# Fitting a nanobody to a helical face of flagellin

How can one binder cover a greasy surface while also satisfying the charged groups and exposed backbone around it? That is the problem posed by this site on flagellin from Erythrobacteraceae, where hydrophobic helices lie beside acidic side chains and loops.

Target sequence: MLRAVDPHEAYRRVELDARVSGSHGADLVRLCLREVDVALGQALWAQDNQRPDVRRRALERAQNGLGALRLGVDRQNPVAPALLAFYEGLAAAVAQNQVRFDPAKVAAVRADLVEVSGAMLGQRALGRAA

Starting nanobody: EVQLVESGGGLVKPGGSLRLSCAASGFTISNFIMAWFRQAPGKEREFVSAIILATFTYYADSVKGRFTISRDNAKNSLYLQMNSLRAEDTAVYYCAADSLARIQFGGPGFEVWGQGTLVTVSS

Predicted complex (target, then binder):
């Protein structure tokens, strides 16, 4: 019998740790997005350095991070299907690169992640009080 | 200071088309989730369409293939092109905005809403 690592349980553990340490859900999302971006950067480095073992592991880490993000979506939000479809699109792009690696496509996924992370890391949202 | 203002609603015959606009002020829409919702008389507000980041779009099944969401970052505006309109599309249409992180963990609501624009599809 084979069981893959359960991303749902991994995400729940990280979420619980963040709540115990005083972190909130937005910080958790930001960390997951950063981890995916770092993994994709490692895949690009591995391609440039002819390390297919490192590239494969990096793309797997990216997939695990995107899986965790999908599992963390608040299903009560009426846009949850849109948000899930967004993450699923990113995961599909990574999956294509697990079969046939294209640095330009990986860079495009990274650009999307950086844009999202930048909006969350450096700016106050829509007049929200601190 | 943060504001969304819808326009373009009106009366249209079944099978017709209408384009809604939503002008944003006080923030830059390109960094946020932008969405359209609608509320028909006697019903709860329902999701219509969303655009995330530059180009990702998503549609409720009831409007898929007939409605197209888009944005114009230079005009800081969101649009909804509505084609092949039906009587059941009659509703007040609302523009809404929120950040990705807040939406993922913030519960069922968007933070910023417009006042709405009425669309009536009638014979």
């Amino acid at each position: 019998m084979l069981r893959a690592v359960d991303p749902h349980e991994a995400y729940r553990r990280v979420e619980l740790d963040a709540r115990v340490s005083g972190s909130h859900g937005a910080d958790l999302v930001r960390l997951c997005l950063r981890e995916v971006d770092v993994a994709l950067g490692q895949a690009l480095w591995a391609q440039d350095n002819q390390r297919p073992d490192v590239r494969r592991r990096a793309l797997e880490r990216a997939q695990n991070g995107l899986g965790a993000l999908r599992l963390g979506v608040d299903r009560q939000n009426p846009v949850a299907p849109a948000l899930l479809a967004f993450y699923e699109g990113l995961a599909a792009a990574v999956a294509q690169n697990q079969v046939r690696f294209d640095p330009a496509k990986v860079a495009a996924v990274r650009a999307d992640l950086v844009e999202v992370s930048g909006a969350m890391l450096g700016q106050r949202a829509l007049g929200r009080a601190a | 200071e943060v504001q969304l203002v819808e326009s373009g609603g009106g009366l249209v015959k079944p099978g017709g088309s209408l384009r809604l606009s939503c002008a944003a002020s006080g923030f830059t829409i390109s960094n946020f989730i932008m969405a359209w919702f609608r509320q028909a008389p006697g019903k709860e507000r329902e999701f219509v369409s969303a655009i995330i980041l530059a180009t990702f779009t998503y549609y409720a099944d009831s409007v898929k293939g007939r409605f197209t969401i888009s944005r114009d970052n230079a005009k800081n505006s969101l649009y909804l092109q509505m084609n092949s309109l039906r009587a059941e599309d009659t509703a007040v249409y609302y523009c809404a905005a929120d950040s990705l992180a807040r939406i993922q963990f913030g519960g069922p609501g968007f933070e910023v809403w417009g006042q709405g624009t009425l669309v009536t599809v009638s014979s």

Numbering runs sequentially along each chain, not by an antibody scheme. All structures and outcomes are computed rather than measured, with each effect drawn from a comparison of modelled interfaces. Each mutant is built on the current lead and judged against it, and its changes carry forward only if it becomes the lead.

## CDR2 and CDR3 against the helices

What does L53T, in CDR2, do to the starting design?

Result: It is expected to enhance affinity greatly, and this mutant becomes the current lead. L53 lies against target F86, D112, E115 and V116. T53 keeps the first three contacts and hydrogen-bonds to D112. Binder T55 also bonds to D112, and framework R71 gains a salt bridge with target E115. A short hydroxyl side chain probably suits this acidic edge better than leucine does.

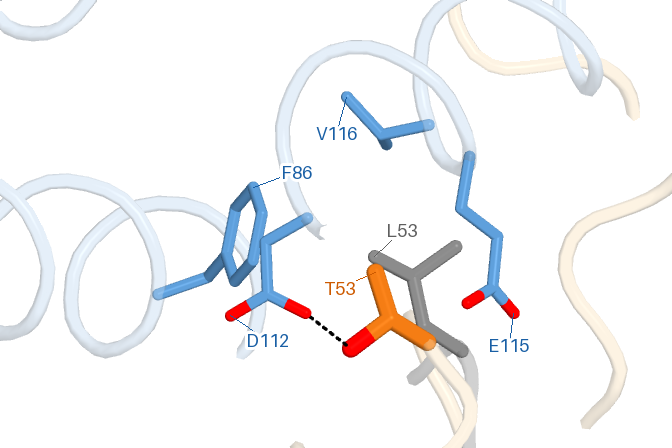
L53T, with the old side chain in gray, the new one in orange, and target F86, D112, E115 and V116 in blue. Only one of the repeated predictions is pictured each time, with dashes for its possible hydrogen bonds; only those that persist from model to model count as bonds in the text.

What follows when Y58F removes a hydroxyl from CDR2?

Result: The change is predicted to be tolerated, leaving the lead as it is. Either ring rests on target P81, A82 and A85, so the hydroxyl appears dispensable.

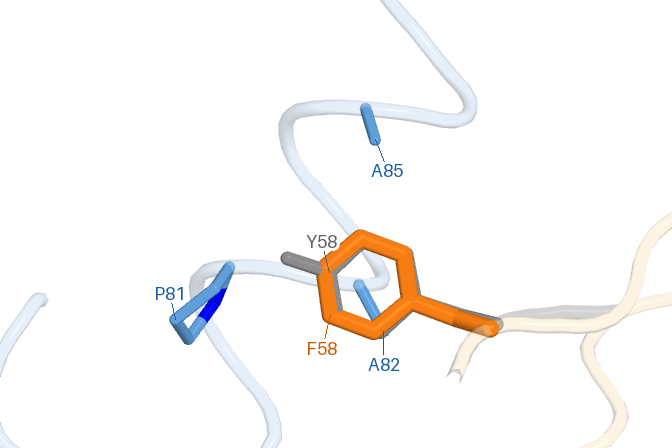
Y58F beside target P81, A82 and A85.

How does S99T, an added methyl group in CDR3, fare?

Result: It is expected neither to help nor to hurt. S99 only grazes the target. T99 settles against target G122, while binder I33 loses contact with target A119.

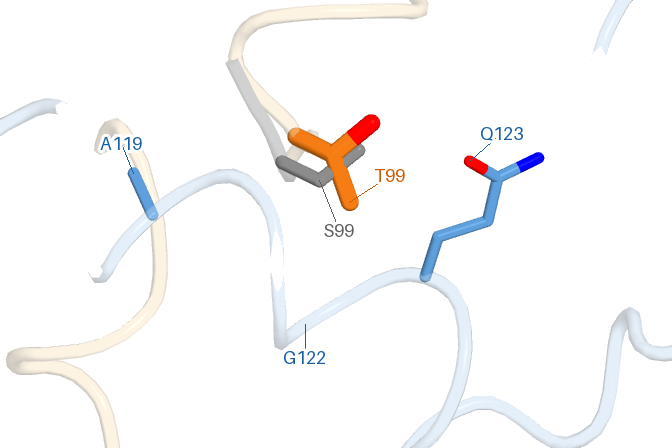
S99T near target A119, G122 and Q123.

What happens when T53K puts a positive charge in CDR2?

Result: This mutant is predicted to be damaging. K53 forms a salt bridge with target D112, but the hydrogen bonds from binder T53 and T55 to that residue disappear, and binder L100 leaves target V116. Matching the charge apparently does not make up for a poorer fit.

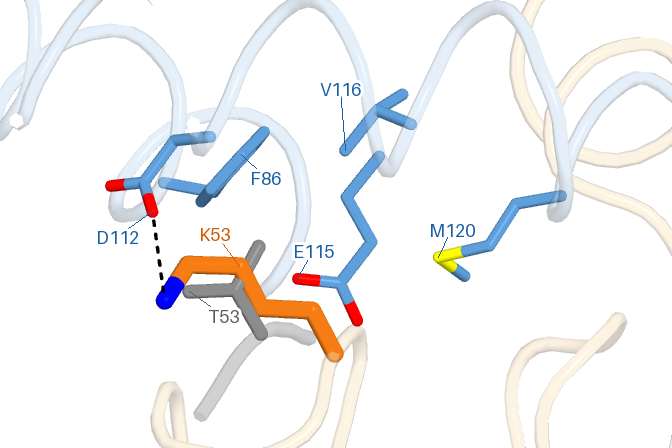
T53K among target F86, D112, E115 and V116.

What is the effect of adding a hydroxyl to CDR3 with F105Y?

Result: Predicted affinity is about the same. Tyrosine keeps the ring's contacts with target G25 and V29, giving up only the one with A18.

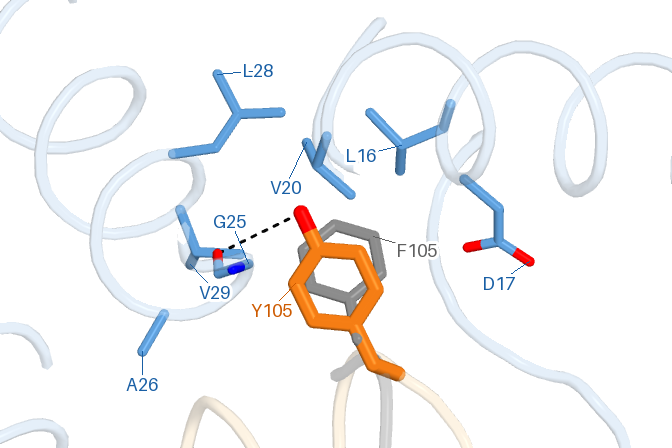
F105Y with target G25, A26 and V29.

How does I52L+P108E, spanning CDR2 and CDR3, compare?

Result: The pair is predicted to be tolerated. L52 adds target A82 and L83 to the existing F86 contact, while position 108 goes from brushing target P78 to having no stable partner. Framework F37 also loses P78, so gains and losses may cancel.

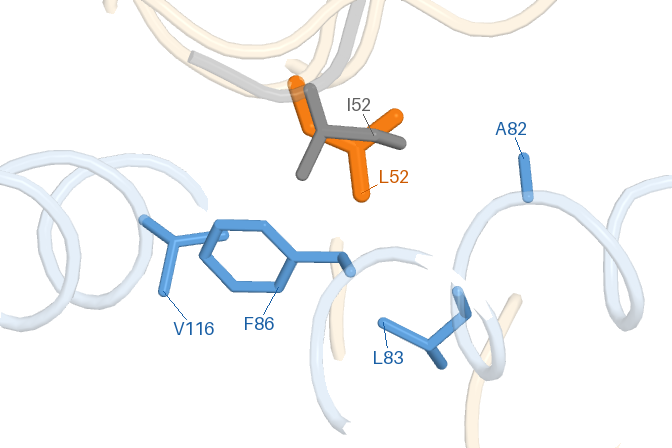
I52L beside target A82, L83 and F86.

What does the larger side chain of A101Y do in CDR3?

Result: It is expected to make little difference. Y101 retains target A26 and M120, reaches G25 and forms a backbone hydrogen bond with M120. The contacts do not explain why no benefit follows.

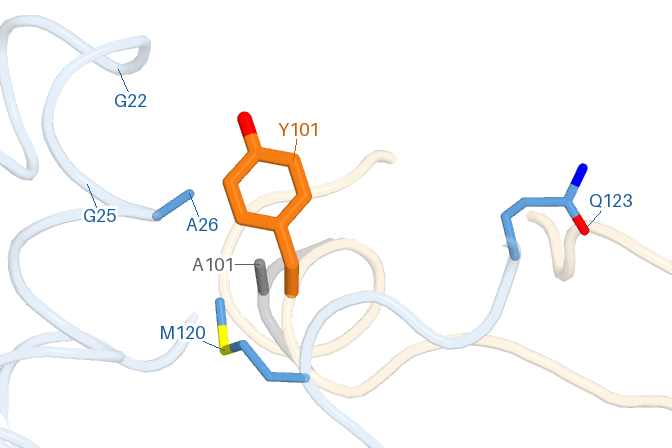
A101Y near target G25, A26 and M120.

## CDR3 and the target's loops

What comes of G26W+Q104I, in CDR1 and CDR3?

Result: Together they are expected to hurt. Q104 hydrogen-bonds to target Y87 and the L69 backbone, and its own backbone pairs with that of target D74. I104 still touches target V29 and L83 but loses V73 and all these bonds. Binder position 26, formerly skimming target R128, finds no lasting contact. The lost bonds are the likelier cause, although neither change is tested alone.

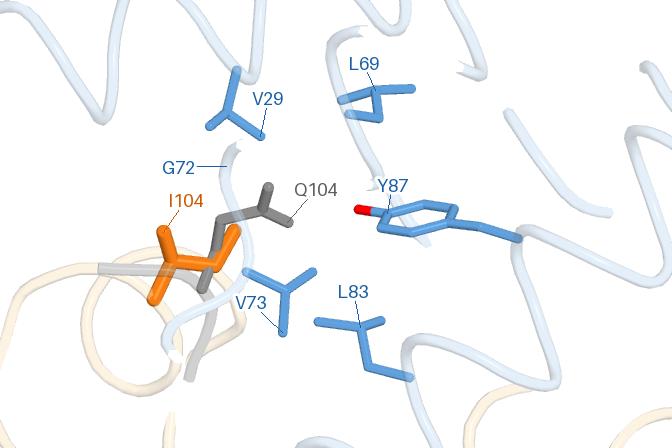
Q104I among target V29, L69, V73, L83 and Y87.

How does CDR3 respond to L100W+E111L?

Result: This combination is predicted to be tolerated. W100 keeps target L83, V116 and M120, exchanging V29 and A119 for F86. Binder position 111 moves from target L126 to R128. The hydrophobic patch seems able to take either leucine or tryptophan.

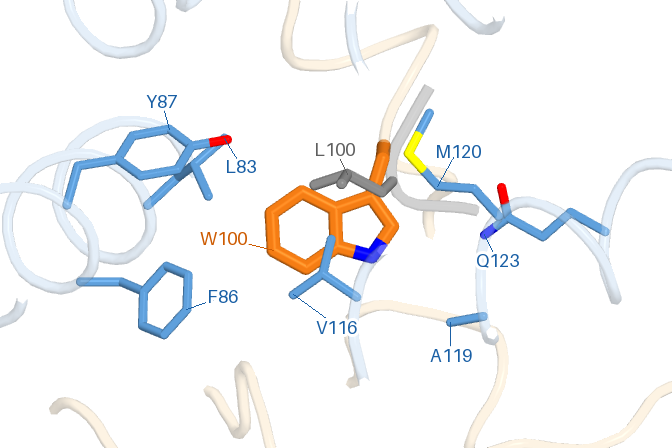
L100W against target L83, F86, V116 and M120.

What about G109L+E111Q, late in CDR3?

Result: No real shift in affinity is expected. G109 brushes target P78 and L109 has no consistent partner, while Q111 lies against target L126 just as glutamate does.

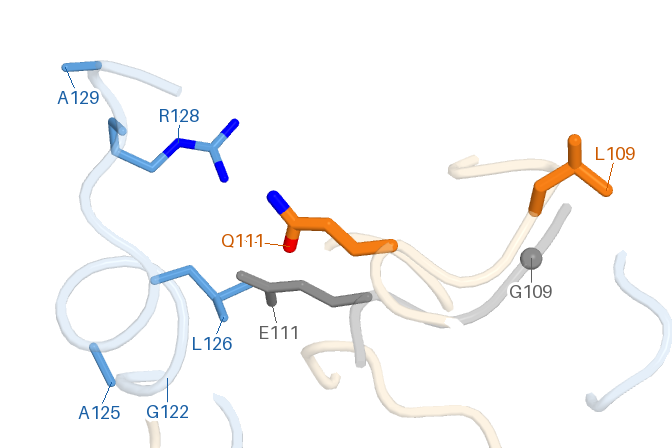
G109L+E111Q near target A125, L126 and R128.

What happens when S99G removes a CDR3 side chain?

Result: The removal is predicted to be neutral. Serine skims target A119, G122 and Q123, and glycine skims only A119. As with S99T, this position seems to contribute little.

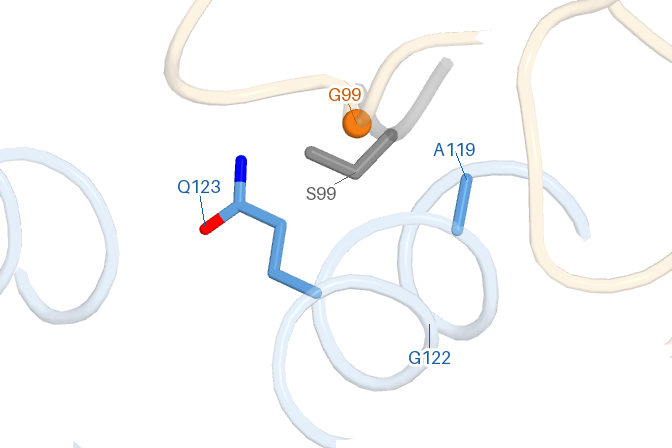
S99G beside target A119, G122 and Q123.

## The acidic edge and the target's tail

How does A54S+R102Y, in CDR2 and CDR3, fare?

Result: It is predicted to be advantageous and becomes the current lead, with T53 retained. S54 keeps the backbone hydrogen bond to target E115 and adds one through its hydroxyl. R102 hardly reaches target N77, whereas Y102 rests on target R128, which also gains a salt bridge with binder E111. The added hydroxyl, the new arrangement around R128 or both could be responsible.

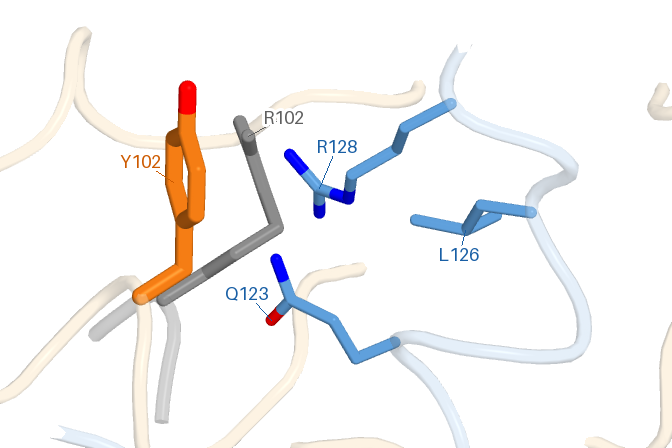
R102Y with target Q123, L126 and R128.

What does T53M+F105L do in the same two loops?

Result: A large reduction in affinity is expected. M53 loses target F86 and the hydrogen bond to D112, and binder R71 no longer pairs with target E115. L105 keeps target G25 but trades E15 and V29 for A26. Disruption of the polar network fits the earlier mutants at position 53, though losing the ring at 105 may also count.

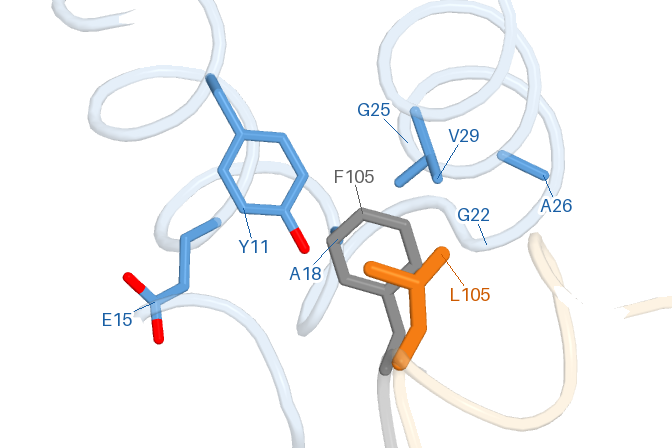
F105L among target E15, G25, A26 and V29.

What if I33V+E111D shortens side chains in CDR1 and CDR3?

Result: The shortening is predicted to be tolerated. V33 lets go of target A119, and D111 stays against target L126 and R128 without the salt bridge. Binder Q104 also loses its backbone bond to target D74. New packing by binder F27 and I52 may compensate.

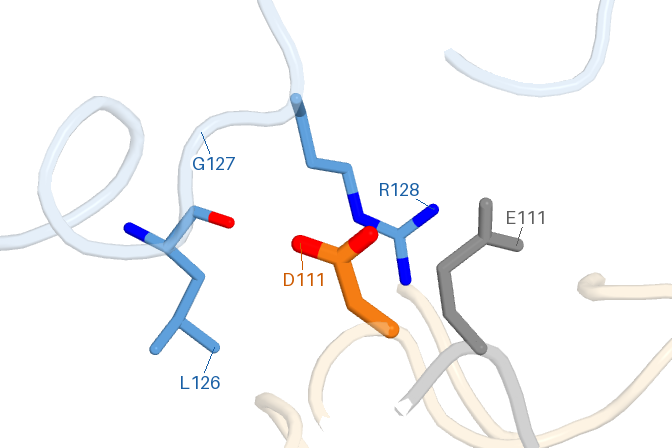
E111D beside target L126, G127 and R128.

What is the effect of V112T at the end of CDR3?

Result: Affinity is expected to hold steady. The contact with target L126 disappears, as does the salt bridge from binder E111 to target R128, suggesting that neither matters much.

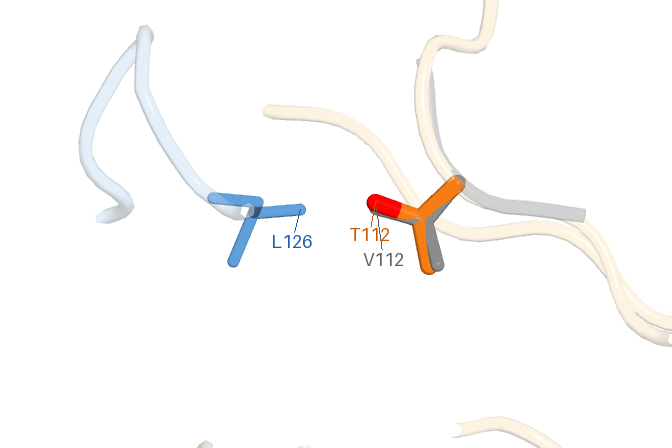
V112T next to target L126.

## The hydrophobic stretch from target V79 to F86

How does I52W+E111W, with tryptophans in CDR2 and CDR3, compare?

Result: This mutant is expected to reduce affinity. W52 reaches target A82 and L83 as well as F86, while W111 leaves target L126 and R128 for Q123 and R124. The nanobody shifts, breaking the bond from its S54 hydroxyl to target E115. Smaller replacements are tolerated at both positions, so bulk at either is a plausible cause.

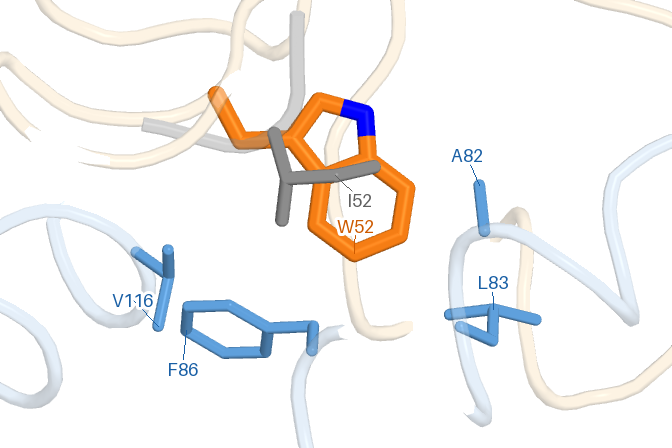
I52W against target A82, L83 and F86.

What follows from D98I+F110I at the base of CDR3?

Result: The pair is expected to help, and this mutant becomes the current lead. Position 98 gives up a salt bridge with target R128 to cover target V79, which position 110 releases. Framework F37 also reaches V79, and the backbone of binder I103 switches its hydrogen bond from target N77 to D74. Repacking around V79 may explain the gain, but neither change can be credited alone.

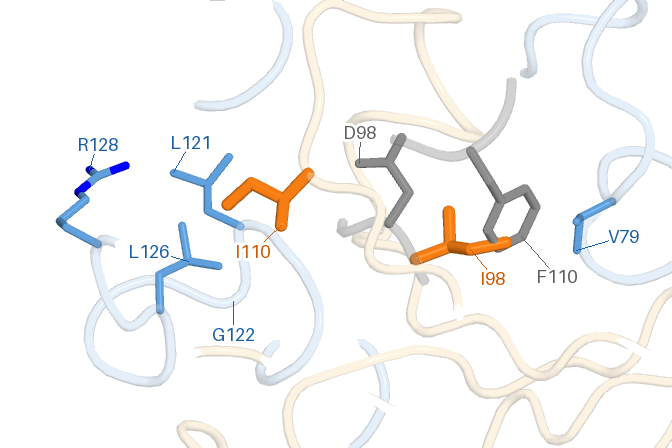
D98I+F110I with target V79, L126 and R128.

## The whole interface

The best design overall carries L53T+A54S+D98I+R102Y+F110I and is predicted to bind far better than the start, with a confidently modelled interface.

Final sequence: EVQLVESGGGLVKPGGSLRLSCAASGFTISNFIMAWFRQAPGKEREFVSAIITSTFTYYADSVKGRFTISRDNAKNSLYLQMNSLRAEDTAVYYCAAISLAYIQFGGPGIEVWGQGTLVTVSS

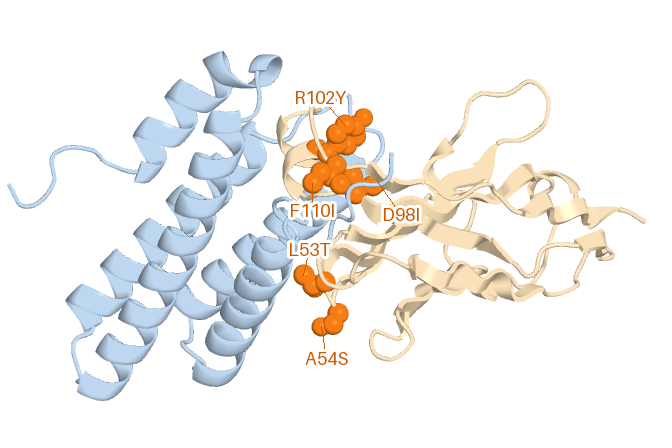
The final complex, with the target in pale blue, the binder in pale orange and side chains that differ from the start as orange spheres.

At the acidic edge, the predictions favor short hydroxyl side chains. Binder T53, the best-supported choice, joins S54, T55 and R71 in engaging target D112 and E115.

Across the nonpolar face, they favor hydrophobic cover: binder I52, F56 and Y58 along the helix bearing target F86, L100 against target L83 and M120, an aromatic ring at binder 105, and F37, F47, I98 and I103 around target V79. Within this cover, binder Q104 supplies an amide for target Y11, Y87 and the L69 backbone.

The predictions argue against long side chains at binder 53, even a positively charged one. Less certainly, since the evidence comes from paired changes, they disfavor isoleucine at 104, leucine at 105 and tryptophans at 52 and 111 together. Salt bridges to target R128 appear optional.